Designing a minibinder against a prepilin peptidase domain protein

The target is a prepilin type IV endopeptidase peptidase domain-containing protein from Actinomycetota.

Target sequence: MWLDLFIAVTCLWISYYDVKFHLIRNIDLLVLLTATSLQSIGNLKYALFSLGVYISVNIVARGNIGAGDIKLSFVIGFLMNSFSQVTNAILIAWIIGGLYSLVRRDQAIPFAPFMILGTYFVKIL

Starting binder sequence: DDPKDDDKKDKEERKRILLAYVGILTFLLKFAKKNGISKVLTIIVKSAADILEEYIKDNGIDDAEVQAALVQLIVAANKPD

The two are predicted to dock like this:
Amino acid sequence: MWLDLFIAVTCLWISYYDVKFHLIRNIDLLVLLTATSLQSIGNLKYALFSLGVYISVNIVARGNIGAGDIKLSFVIGFLMNSFSQVTNAILIAWIIGGLYSLVRRDQAIPFAPFMILGTYFVKIL
Amino acid sequence: DDPKDDDKKDKEERKRILLAYVGILTFLLKFAKKNGISKVLTIIVKSAADILEEYIKDNGIDDAEVQAALVQLIVAANKPD
């Protein structure tokens, strides 16, 4: 209800801030974490799984994934309702964001919008 | 600081980035298939592979190593769950 709207607005704000400043602020992450964990504390296992996947990918990416992106992956994991939603959301983010990054090599690419897009896309599926 | 060396270095960097990206996609795809992948997402992966094929042709990095990596991605996408 109101909490769902608050979470969506906070996600949009985080996306906007990341696009503008290439930064995901810890305070914004704490606000989102508080809201998502209060809504869905039983989804901690999906949050941990999302975090684990992003840490694994970051090893392959040689640490080029921002710490804010990794933290965000944990927080949005609370929005998932299954392990398959987690893996599908991450795959979507990397397909779209990664393709965009390949084409636009000459710019730093804010990844938070793609992560959030992937999250809400799998919730519609 | 030979211009040919700079161009060769740029192509090698693009190739290295592409190989890493294809590897990450293949890893994520295999992981997603173990956990239940959406049919829509499988189609999107196949479309992405087509886009990547065009990318390698346009950037002049179409060699055996890159093609092998793309084949592995396509095989993973077509493999039954």
């Amino acid at each position: 209800m109101w909490l769902d709207l608050f979470i969506a607005v906070t996600c949009l704000w985080i996306s906007y801030y990341d696009v503008k400043f290439h930064l995901i602020r810890n305070i914004d992450l704490l606000v989102l974490l508080t809201a998502t964990s209060l809504q869905s504390i039983g989804n901690l296992k999906y949050a941990l799984f999302s975090l684990g996947v992003y840490i694994s990918v970051n090893i392959v990416a040689r640490g080029n994934i921002g710490a804010g992106d990794i933290k965000l992956s944990f927080v949005i994991g609370f929005l998932m309702n299954s392990f398959s939603q987690v893996t599908n959301a991450i795959l979507i983010a990397w397909i779209i964001g990664g393709l965009y990054s390949l084409v636009r090599r000459d710019q730093a690419i804010p990844f938070a919008p793609f992560m959030i897009l992937g999250t809400y896309f799998v919730k519609i599926l | 600081d030979d211009p040919k060396d700079d161009d060769k270095k740029d192509k090698e960097e693009r190739k290295r980035i592409l190989l890493a990206y294809v590897g990450i996609l293949t890893f994520l795809l295999k992981f997603a298939k173990k956990n239940g992948i959406s049919k829509v997402l499988t189609i999107i992966v196949k479309s992405a592979a087509d886009i990547l094929e065009e990318y390698i042709k346009d950037n002049g990095i179409d060699d055996a190593e890159v093609q092998a990596a793309l084949v592995q991605l396509i095989v993973a996408a077509n493999k039954p769950d």

All structures and outcomes here are a model's predictions, unverified by experiment.

1. The first step makes two substitutions in the binder's second helix: I44D and L52Y. I44 rests against target I95, and L52 against target L99. The variant is far inferior to the start by the score, and the model cannot place it reliably. Burying a charged aspartate is a likely cost, though the larger tyrosine may also contribute.

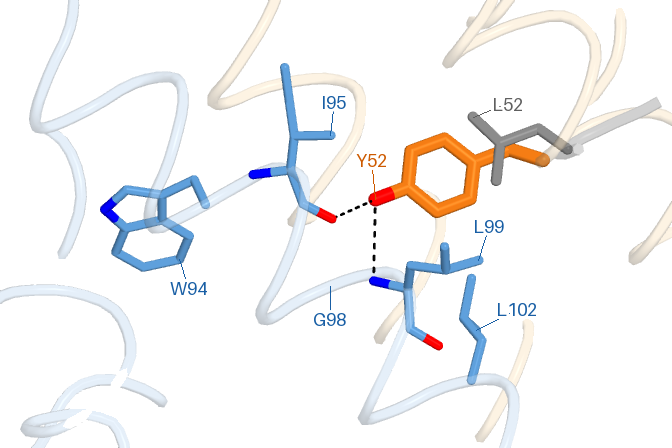
L52Y near target I95, L99 and L102, with the old side chain gray, the new one orange and target residues blue. Dashes in these pictures mark polar contacts in a single prediction; a bond that most other predictions lack is treated as absent in the text.

2. L25F and F31H alter the first helix, where L25 meets target W94 and I95, and F31 meets target F49, V53 and T87. This pair underperforms badly in silico, with no dependable binding arrangement. Phenylalanine may crowd one greasy patch, or histidine may be too polar for the other.

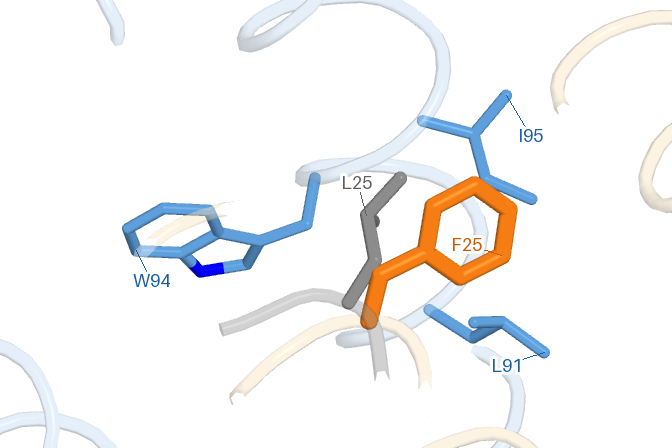
L25F beside target L91, W94 and I95.

3. Next come L18T and A20D, also in the first helix. L18 grazes target L102, while A20 has no lasting contact. The variant is predicted to bind more tightly and becomes the best design so far. T18 still only grazes L102, but D20 forms a salt bridge with target R62. That charge pair plausibly explains the gain, even with binder R16 now near the same arginine, though neither substitution is tested alone.

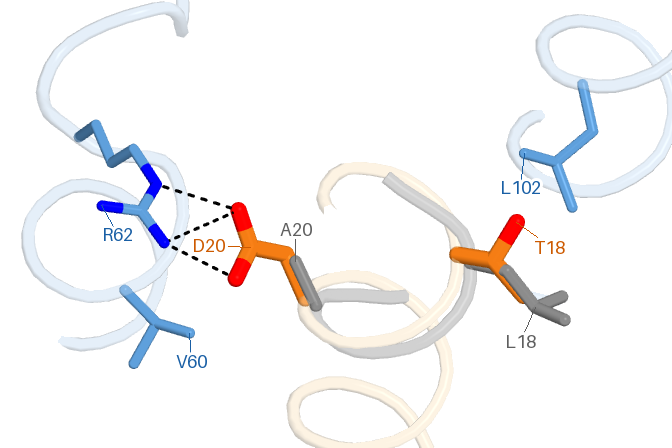
A20D and L18T with target V60, R62 and L102.

4. R16I replaces the first-helix arginine near target R62, and S38V replaces a loop serine that brushes target N88 and L125. By the score, the result is far inferior to the best design so far. Removing a repulsion should help in principle, but the modelled complex is too uncertain for contacts to explain the loss.

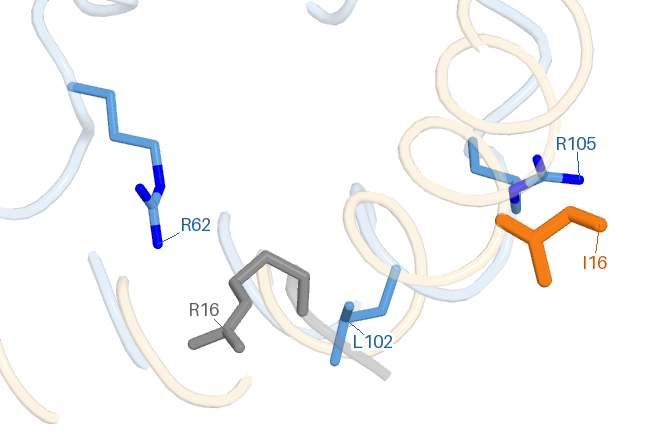
R16I, overlaid on the earlier design's pose, with target R62, L102 and R105.

5. This step combines I24P and F31L in the first helix. I24 nestles among target V57, V60, A61 and W94, and F31 lies against target F49 and V53. Predicted binding is much weaker, and no trustworthy placement emerges. Proline is the natural suspect, since it lacks the backbone hydrogen bond donor that a helix relies on.

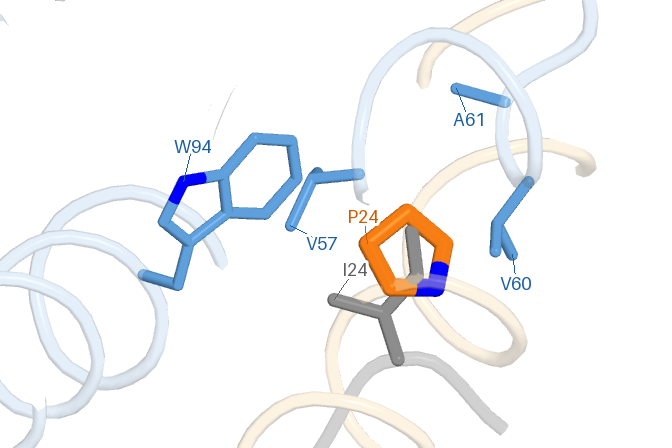
I24P among target V57, V60, A61 and W94.

6. A32H enlarges a first-helix alanine that lightly touches target T87, N88 and L91. It underperforms by a wide margin in silico. Histidine presses against all three and hydrogen-bonds to N88, but binder N35, G36 and V45 lose their respective contacts with T87, N88 and L91. The ring probably wedges apart closely fitting surfaces.

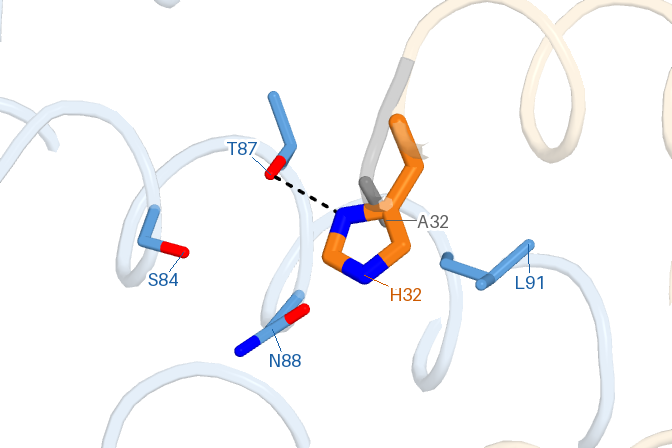
A32H facing target S84, T87, N88 and L91.

7. F31L returns alone, replacing the ring that lies against target F49 and V53. It is superior by the score and is carried forward. Leucine keeps both partners and adds target T87, while the backbone of binder S38 gains a hydrogen bond to target N88. The smaller hydrophobic side chain seems to fit better, which points to proline as the problem in step 5.

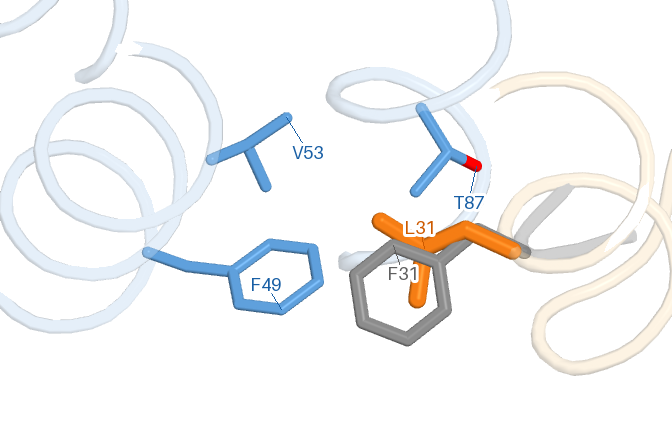
F31L with target F49, V53 and T87.

8. I24T and N35V change two first-helix sites: I24 contacts target V57, V60, A61 and W94, and N35 contacts target F83 and T87. Predicted binding is about the same, so neither is kept. T24 holds only V57 and W94, whereas V35 adds target S84. The effects may cancel, or both may be small.

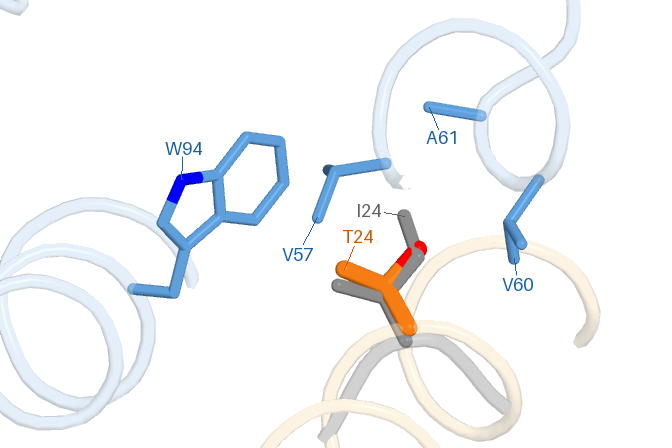
I24T beside target V57, V60, A61 and W94.

9. S38N swaps the loop serine whose backbone bonds to target N88. The variant performs on a par in silico and is set aside. Asparagine retains that bond, which needs no particular side chain, and reaches target L125 to little apparent benefit.

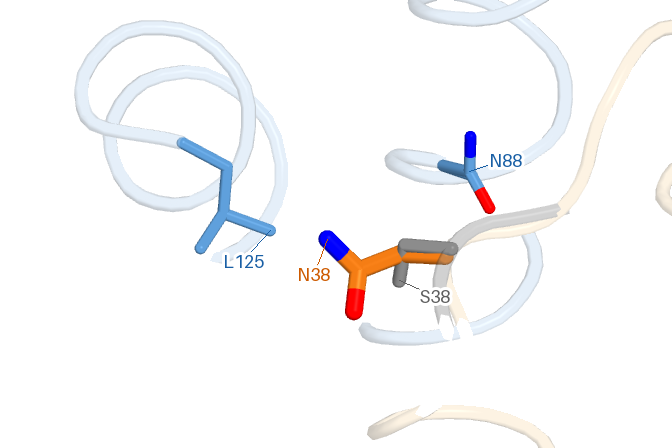
S38N with target N88 and L125.

10. G23S and I44M put one substitution in each helix. G23 has no stable target partner, and I44 leans on target I95. Together they outperform the best design so far in silico, and both are kept. S23 skims target V60, M44 spans target I95 and I96, and binder V40 picks up target L125. Methionine's reach may extend the hydrophobic contact, and replacing glycine may steady the helix; the credit cannot be divided.

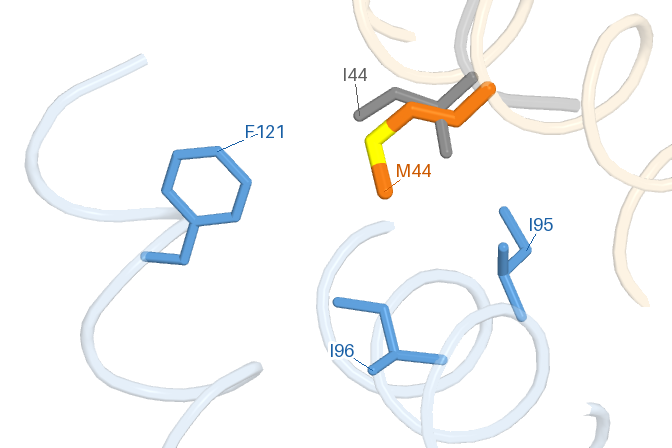
I44M near target I95, I96 and F121.

11. L41W replaces a second-helix leucine seated against target N88, L91 and I92. The variant is predicted to bind far more weakly. Tryptophan keeps I92 and reaches target L125 but gives up N88 and L91, while binder V40 loses L125 and binder V45 loses L91. The double ring appears too bulky for this seat.

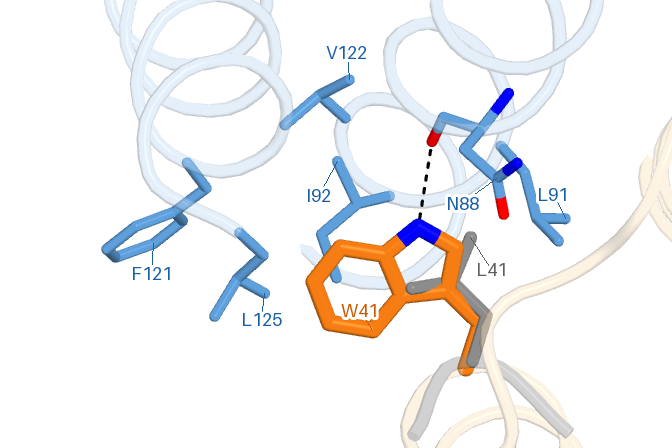
L41W among target N88, L91, I92 and L125.

12. S38R changes the loop serine, now only in glancing contact with target N88 and L125. It proves far inferior by the score. Arginine lies along L125 and hydrogen-bonds to its backbone, but binder V40 loses that leucine and binder A32 loses target T87. The long, charged side chain may gain its bond at the expense of the surrounding fit.

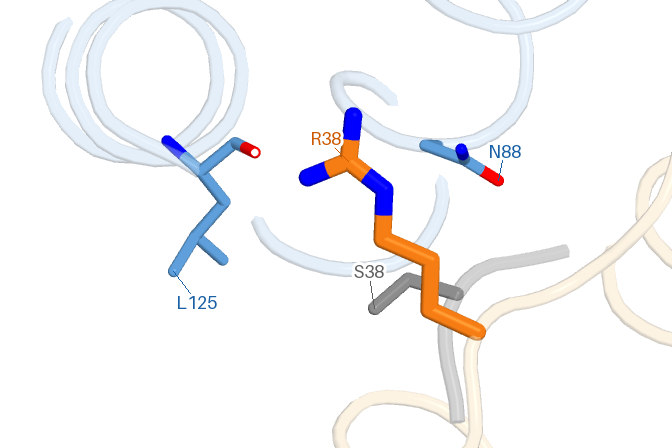
S38R with target N88 and L125.

13. I17M is paired with S38N. First-helix I17 brushes target R62 and L102, as S38 does target N88 and L125. Predicted binding is essentially unchanged, and the pair is dropped. M17 meets target R105, and N38 makes a backbone hydrogen bond to N88 and contacts L125. Binder V40 loses L125, perhaps offsetting those gains.

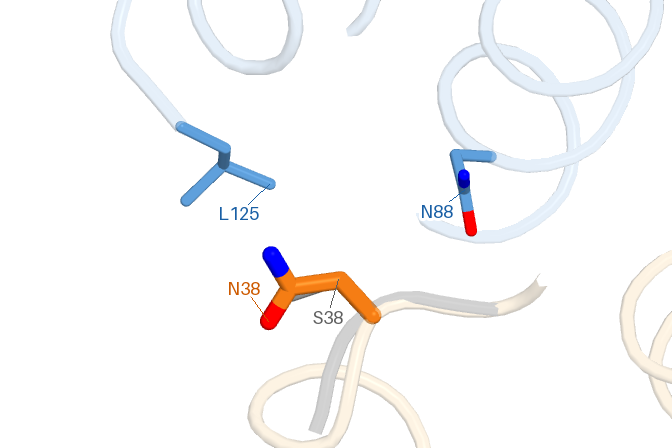
S38N beside target N88 and L125.

14. S38N is now tried alone on the step 10 design, where the serine sits at the fringe of target N88 and L125. The two designs are about level by the score, so serine stays. The loop makes the same trade as in step 13, suggesting that I17M mattered little there.

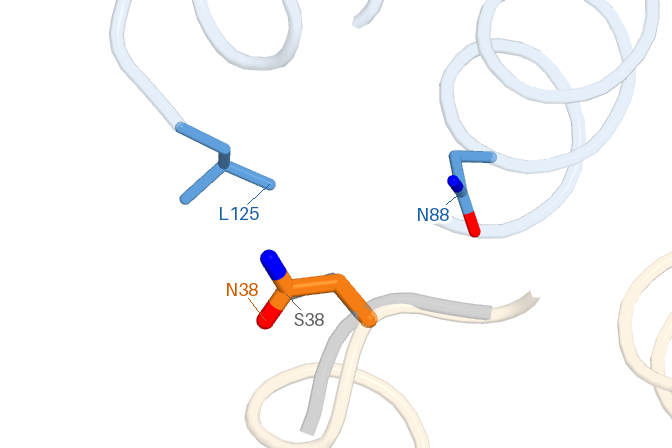
S38N and its target neighbors N88 and L125.

15. N35D and I37L sit where the first helix enters the loop. N35 rests on target F83 and T87, and I37 grazes target N88 and L91. The variant underperforms in silico. L37 remains marginal, D35 shifts to target S84, and binder G36 loses its backbone hydrogen bonds to S84 and N88. The new charge may unsettle this turn, though leucine could share the blame.

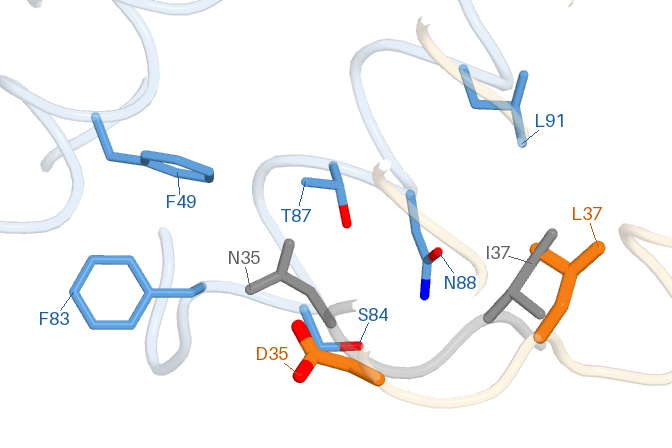
N35D and I37L near target F83, S84, T87, N88 and L91.

16. R16E reverses the charge near target R62, while I24G removes the side chain tucked among target V57, V60, A61 and W94. Weaker binding is predicted. E16 forms a salt bridge with R62, but glycine hardly reaches those four partners, and binder L25, L31 and A32 also lose contacts. Lost packing and a floppier helix probably outweigh the charge pair.

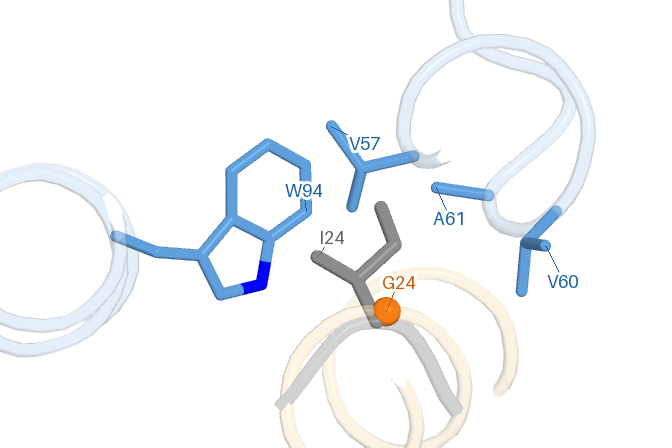
I24G with target V57, V60, A61 and W94.

17. I17M now accompanies L41V. I17 lightly touches target R62 and L102, and L41 sits against target N88, L91 and I92. The outcome is roughly a tie in silico, and neither is adopted. M17 again meets target R105, and V41 retains all of leucine's partners. Position 41 seems to tolerate a smaller hydrophobic residue much better than tryptophan.

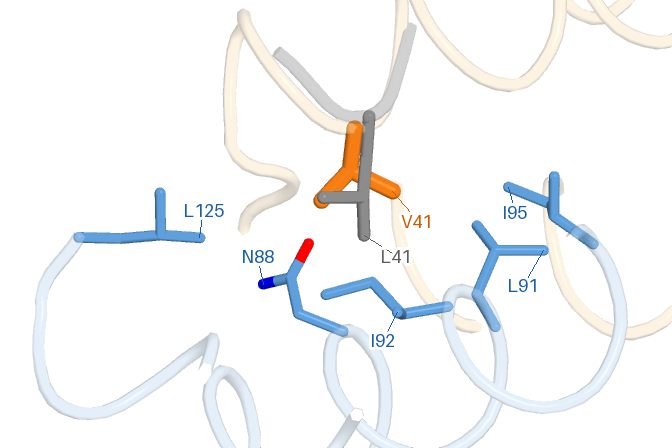
L41V among target N88, L91, I92 and I95.

18. Y21F and L25A trim two first-helix residues. Y21 hydrogen-bonds to the target backbone at W94, I95 and L99 and lies against target W94, G98, L99 and L102; L25 contacts W94 and I95. The pair is inferior by the score. F21 keeps most of the ring contacts but loses L102 and bonds only to W94, through backbone, while A25 scarcely reaches the target. Either the missing hydroxyl or the lost leucine bulk could be responsible.

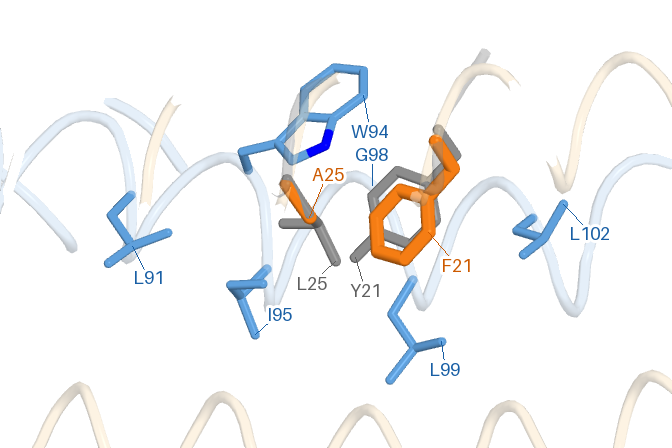
Y21F and L25A with target W94, I95, G98, L99 and L102.

The best design overall comes from step 10. It carries L18T, A20D, G23S, F31L and I44M, is far superior to the start by the score, and has a confidently predicted interface.

Final binder sequence: DDPKDDDKKDKEERKRITLDYVSILTFLLKLAKKNGISKVLTIMVKSAADILEEYIKDNGIDDAEVQAALVQLIVAANKPD

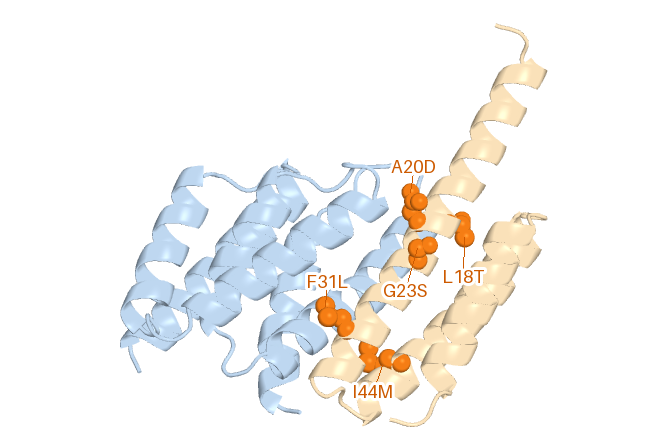
The final complex, with the target pale blue, the binder pale orange and side chains that differ from the start as orange spheres.

The predictions favor two helices covering a mostly hydrophobic target surface. On the binder's first helix, tyrosine at 21 supplies a ring and hydrogen bonds to the target backbone, aliphatic I24, L25 and L28 gather around target W94, and leucine at 31 suits target F49 and V53. On the second, a modest aliphatic residue at 41 fits target L91 and I92, methionine at 44 covers target I95 and I96, and binder V45, I51, L52 and Y55 continue the hydrophobic strip. The favored polar features are an aspartate at 20 facing target R62 and a turn that lets the binder's G36 backbone bond to target S84 and N88.

The model disfavors bulk at binder positions 32 and 41, and arginine at 38, even when they add contacts. Paired substitutions also argue, less directly, against proline or glycine at 24, aspartate at 35 or 44, and trimming 21 and 25 together.